# A nanobody against a TonB C-terminal domain-containing protein

How does a binder hold a surface that is part oily and part polar? Our site, on a TonB C-terminal domain-containing protein from Chitinophagaceae, mixed aromatic rings and prolines with hydroxyl, amide and basic groups across helices and loops. A partner had to cover the former without leaving the latter short of hydrogen bonds.

The target sequence, possibly one domain of the protein: MKTFLLSILLLGCLSQVSAQNLSVPAEFPGGENAWSHYLDTSFNRQLIISQSTKKDIERFGRTQRVQYSFGIMQDGSIGIITIEGQVSQSIRNEINRVLRTAPKWTPATVNGSPVVYRKKQVSIFTLE

The starting nanobody: EVQLVESGGGLVQAGGSLRLSCVASGITFGDYNMAWYRQPPGNERDWVATIFGGYTAYADSVKGRFTVSRDNAKNTLYLQMNSLEPEDTATYYCWDVRNDIWGQGTLVTVSS

Here is the predicted structure of the unmutated complex.
């Protein structure tokens, strides 16, 4: 009776261990601080201001807080970029340009195999 | 206006070294993001290296052999290329990331 119960518990433990997945997120060269610095120094914020129309400022206000996300592909390149809500064309252009030209990331992995990872980002832009 | 002029390209034997320079005018370096790209004959431009603030990043194919640096007093970006291979043969371009301005390029030919 006791010997059979011990065998069942050992099998249950092995099943739980085998179900685990090791997930490692994507990383930018130099980490999160480097990524923040890359964005801060790559956006042409003066161009965004100069290209903002009076209609843009009336529609969006003087400052936009923009939420966006992008895929980091298995080769470390940037995939689909999704901008949440509506933004001025100059902000859309700069987000696309800066993300598309970023240094390659180290891709995310699951059990050592590269996978696509979506990173969320918030940036604040001034239109005037 | 911003202008970028590359120099230092030439013919070098495999295993050799070259240092490329990119001199900027119309801007003062400092925190600006600068990059090196290369275009092998008959191919598209490939990213080589980026310097941004105190950070650097390199393509896997050049990591450990190439070093990007800058001298802000001279408004000059450098690419030190060591252990050159024939596959490094390309026209090398510097790029001002923020202003989206390219130089004219400098040809590097690595012979066997």

Every structure and binding effect here was computed, not measured. Residues are numbered sequentially along each chain, without an antibody numbering scheme. In each round a script made mutations in the baseline, the best design up to that point.

## Round 1: Y55P and W95T

Y55P and W95T together were predicted to weaken binding greatly. In the binder, Y55 of CDR2 had rested on target A34 and H37, and W95 of CDR3 on target T101. The variant had no reliable pose, perhaps because two broad rings had given way to small side chains.

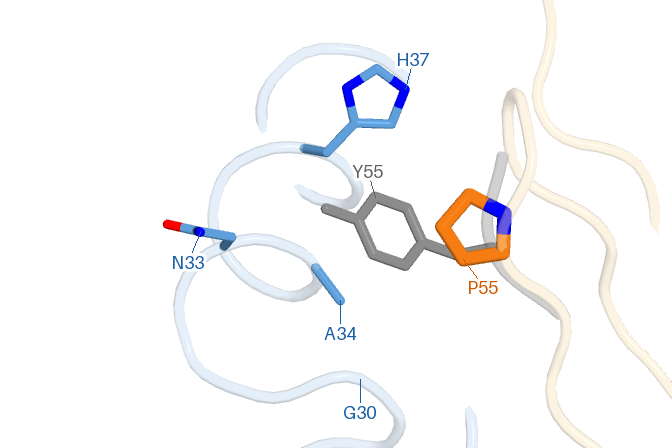
Y55P overlaid on the baseline pose near target A34 and H37, with the old side chain gray, the new one orange and the target blue. Throughout, dashed lines are the polar contacts of just the one model drawn; the description keeps to bonds found in a majority of the models.

## Round 2: D31K and F52S

With D31K and F52S, predicted binding was far weaker. The binder's D31, in CDR1, had hydrogen-bonded to target H37, while its F52, in CDR2, lay against target F28, A34 and Y38. No dependable placement emerged. Reversing a charge and stripping a ring from a hydrophobic patch were both plausible causes.

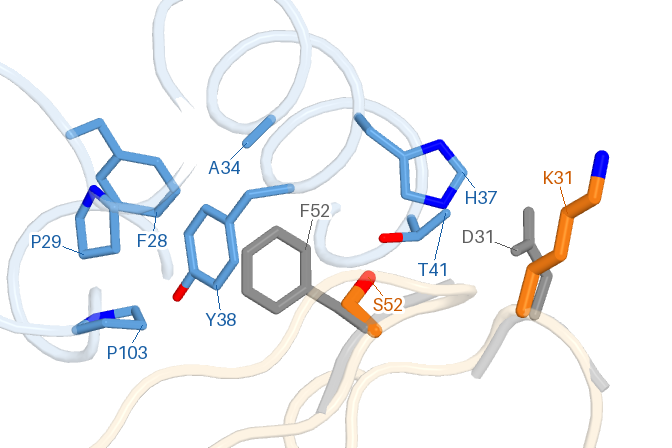
F52S and D31K on the baseline pose, with target F28, A34, H37 and Y38.

## Round 3: D31L and D100S

D31L and D100S were predicted to strengthen binding. Leucine gave up the hydrogen bond to target H37 and found no lasting contact, and binder W95 left target T101. In CDR3, however, serine hydrogen-bonded to target R97, which the aspartate had only grazed. That bond may have helped, though neither mutation was tried alone. Both entered the baseline.

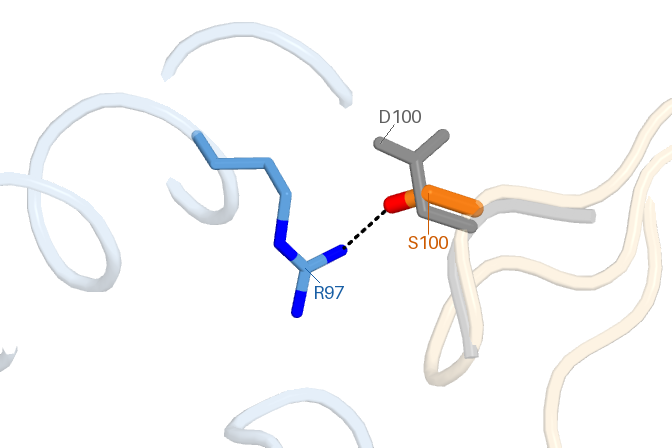
D100S beside target R97.

## Round 4: A57M and N99Y

After A57M and N99Y, the modelled interaction got much weaker. Methionine in CDR2 kept alanine's contacts with target P29 and P103 and added target F28, while binder W95 returned to target T101. Tyrosine in CDR3, like asparagine, only brushed target N44. These contacts did not explain the loss, and the baseline stayed.

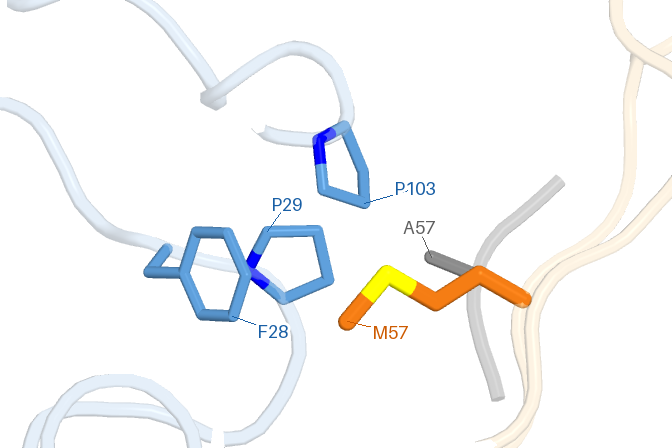
A57M with target F28, P29 and P103.

## Round 5: Y32L and N33Q

The CDR1 pair Y32L and N33Q was predicted to be very harmful. Binder Y32 had hardly met target T41, but binder N33 had hydrogen-bonded to target T41 and S42. The variant's position was uncertain. Glutamine keeps the amide, but its extra carbon may have carried it past those hydroxyls.

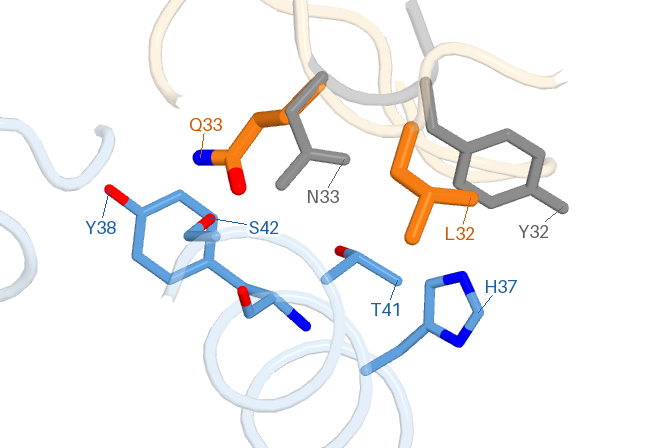
N33Q and Y32L on the baseline pose, near target T41 and S42.

## Round 6: V97K and S100D

For V97K with S100D, predicted binding fell sharply. Binder V97, in CDR3, had bonded to target R97 through its backbone, and binder S100 had bonded to the same arginine. No trustworthy pose remained. Lysine could in principle keep a backbone bond, but its positive charge may have been unwelcome beside arginine.

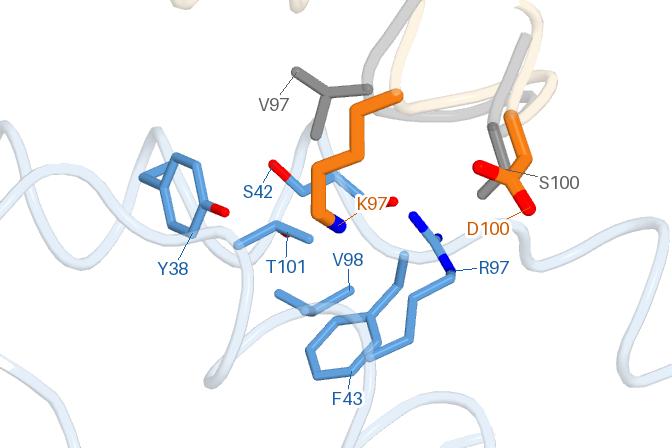
V97K and S100D on the baseline pose, near target Y38, R97 and T101.

## Round 7: G53H and Y55E

G53H and Y55E, both in CDR2, made the modelled interaction far weaker and left the pose in doubt. Binder G53 had just skimmed target H37, so a histidine there might have crowded it. Glutamate, meanwhile, put a charge where the binder's tyrosine had covered target A34 and H37.

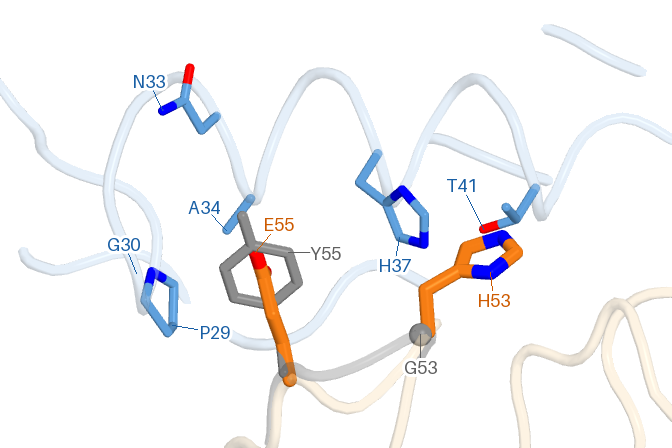
Y55E and G53H on the baseline pose, with target A34 and H37.

## Round 8: Y32G and F52H

Combining Y32G with F52H was predicted to weaken binding severely, and no convincing complex formed. Histidine is smaller and more polar than phenylalanine, probably a poorer match for target F28, A34 and Y38. Glycine removed little direct contact with target T41, but could have loosened CDR1.

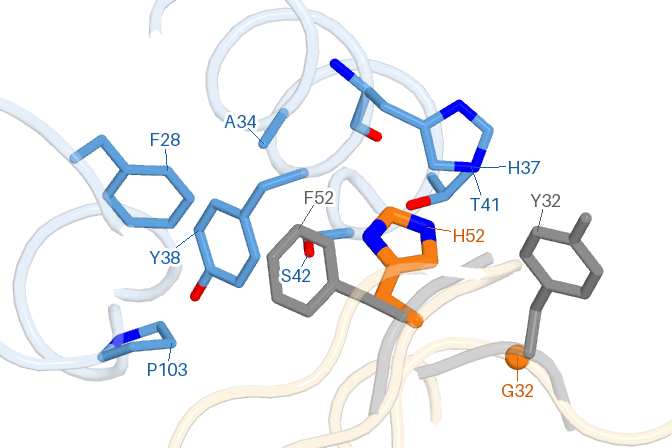
F52H and Y32G on the baseline pose, near target F28, A34, Y38 and T41.

## Round 9: N33S and S100D

With N33S and S100D, the modelled interaction got much weaker and the pose became unreliable. Serine may have been too short to bridge target T41 and S42, just as glutamine may have been too long. Binder S100, which had bonded to target R97, changed too, so the blame could not be divided.

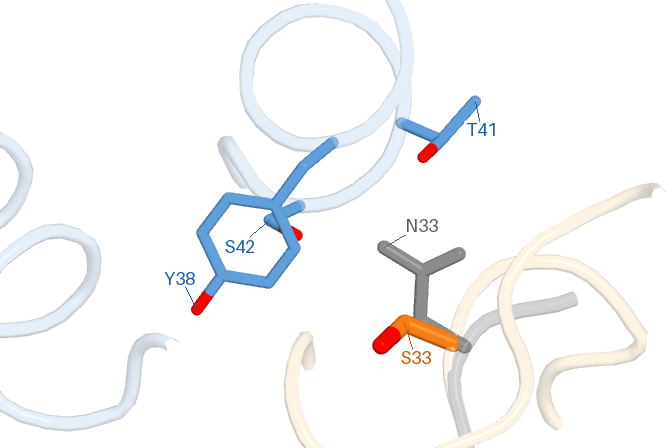
N33S on the baseline pose, beside target Y38, T41 and S42.

## Round 10: F52L and N99Q

F52L and N99Q were predicted to be strongly harmful, with no secure placement. Binder N99 had only a glancing contact with target N44, which made position 52 the likelier cause. Leucine is hydrophobic, but lacks a flat aromatic face to lay against target F28 and Y38.

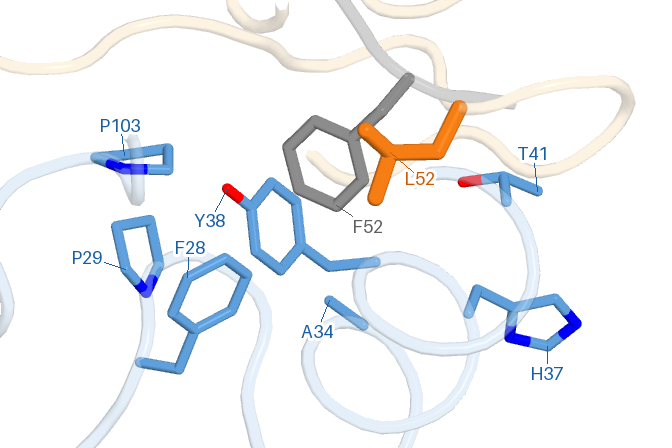
F52L among target F28, A34 and Y38.

## Round 11: G53L and Y55W

When G53L was paired with Y55W, predicted binding was far weaker and the docking uncertain. Tryptophan kept an aromatic ring at binder position 55, but both mutations added bulk near target H37. There may have been no room for one or both.

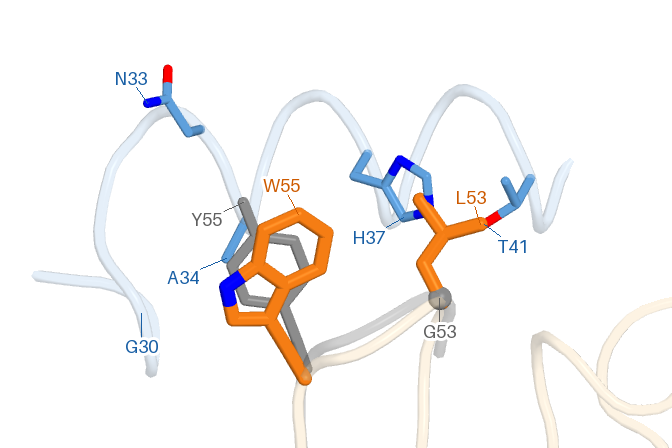
Y55W and G53L on the baseline pose, near target A34 and H37.

## Round 12: F52S and V97T

F52S with V97T was predicted to weaken binding greatly, leaving no credible pose. Threonine is close to valine in shape and could still offer a backbone bond to target R97. Suspicion therefore fell more on serine, which again withdrew the ring from target F28, A34 and Y38.

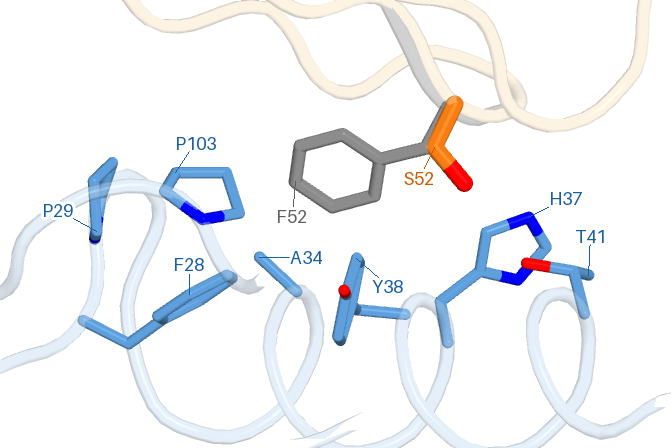
F52S on the baseline pose, with target F28, A34 and Y38.

## Round 13: V97L and R98N

V97L and R98N in CDR3 left predicted binding much weaker and the complex poorly defined. Binder R98 had reached the backbone of target T41 with a hydrogen bond and leaned on target N44, while both binder residues used their backbones to bond to target R97. Asparagine probably lacked that reach, and leucine may have shifted the loop.

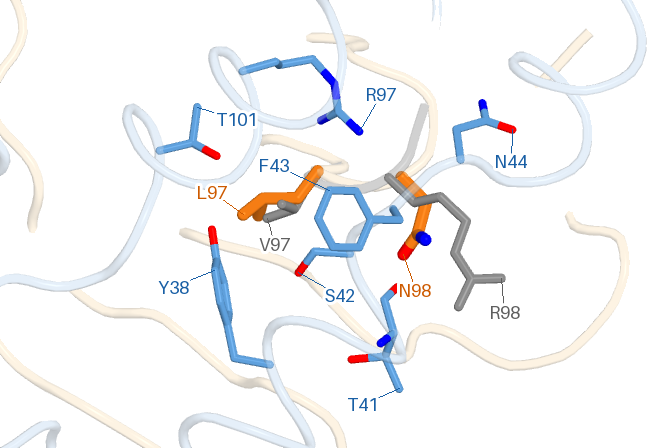
R98N and V97L on the baseline pose, near target T41, N44 and R97.

## Round 14: Y55M and S100E

Y55M and S100E were predicted to do major harm to binding. Flexible methionine replaced the ring over target A34 and H37, and glutamate replaced the serine bonded to target R97. A salt bridge might have been expected, but without a dependable pose there was no evidence for one.

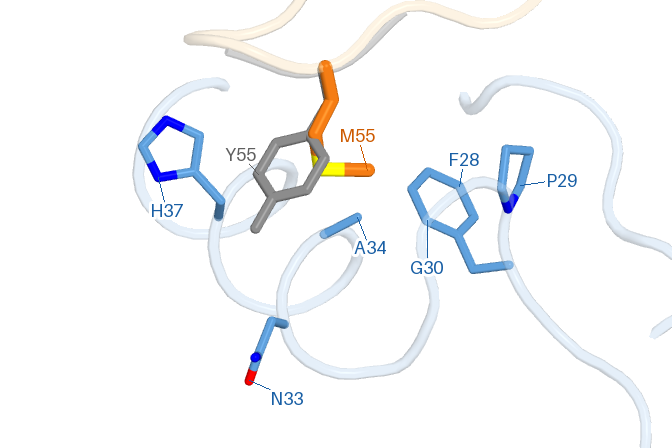
Y55M on the baseline pose, near target A34 and H37.

## Round 15: F52W and S100D

With F52W and S100D, the modelled interaction got stronger. Tryptophan kept the contacts with target F28, A34 and Y38, extended to target H37 and P103, and hydrogen-bonded to the backbone of target A34, as its indole NH allows. Binder W95 regained target T101. Aspartate lost serine's bond to target R97, so the larger ring was the likelier source of the gain, although it was never tried alone. Both mutations were carried forward.

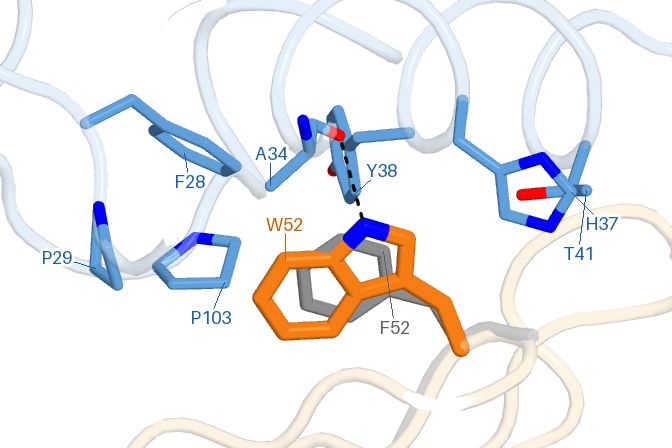
F52W among target F28, A34, H37, Y38 and P103.

## Round 16: Y55L and A57L

Y55L and A57L were predicted to weaken binding drastically, and the binder could not be placed with confidence. One leucine removed the ring from target A34 and H37. The other enlarged the alanine facing target P29 and P103, where methionine had also accompanied a loss, hinting that a small side chain suited that spot.

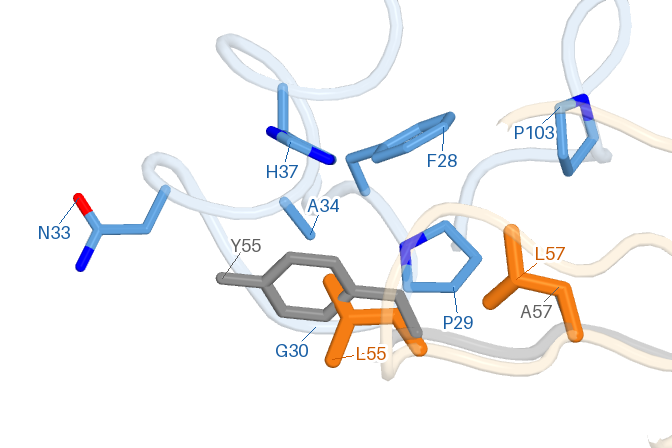
Y55L and A57L on the baseline pose, with target P29, A34, H37 and P103.

## Round 17: Y32K and Y55S

For Y32K with Y55S, predicted binding was far weaker, with no settled pose. Lysine brought a charge near target T41. Serine retained a hydroxyl but none of tyrosine's surface against target A34 and H37, which may have been the greater cost.

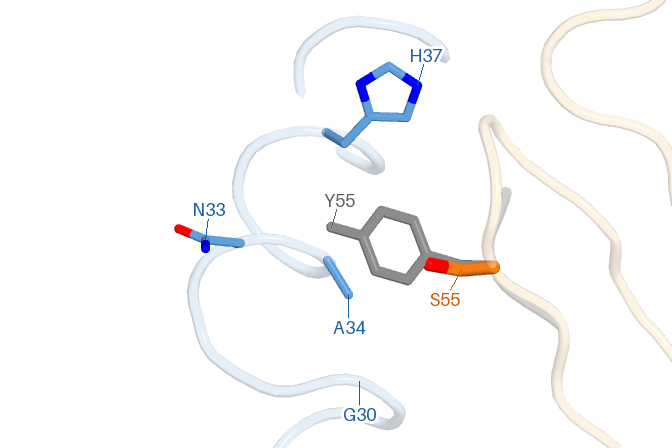
Y55S on the baseline pose, near target A34 and H37.

## What this target wants

The best design came from round 15. It had a confidently modelled interface and far stronger predicted binding than the start. Because position 100 had returned to aspartate, it differed only by D31L and F52W.

The final nanobody: EVQLVESGGGLVQAGGSLRLSCVASGITFGLYNMAWYRQPPGNERDWVATIWGGYTAYADSVKGRFTVSRDNAKNTLYLQMNSLEPEDTATYYCWDVRNDIWGQGTLVTVSS

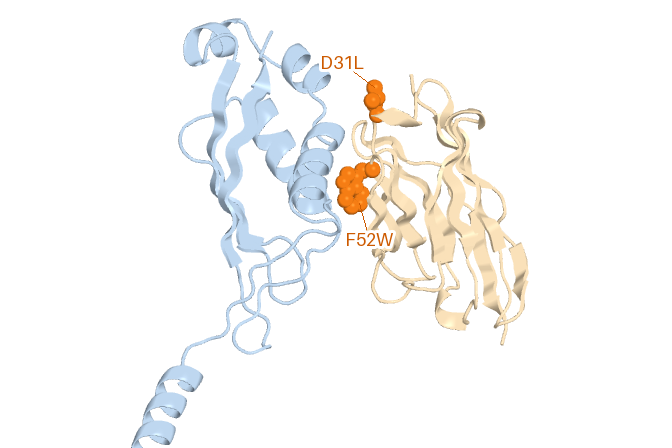
The whole final complex, with the target pale blue, the binder pale orange and side chains that differ from the start as orange spheres.

Mutations always came in pairs, so preferences at single positions remain inferences. The predictions favored a large aromatic at binder position 52, ideally tryptophan, spanning target F28, A34, H37, Y38 and P103 and bonding to the backbone of target A34. They also favored binder Y55 over target A34 and H37, with glycine at 53 and alanine at 57. The framework's W47 and CDR2's T50, never varied, completed the cover of target P103, and binder W95 sat on target T101.

On the polar side, the predictions favored binder N33 for target T41 and S42, and binder V97 and R98 with their backbones bonded to target R97. Binder position 31 needed no hydrogen bond, and position 100 accepted serine or aspartate.

They argued against shrinking binder position 52, replacing the tyrosines at 32 and 55, changing the length of N33, shortening R98, or adding bulk at 53, 57 and 97.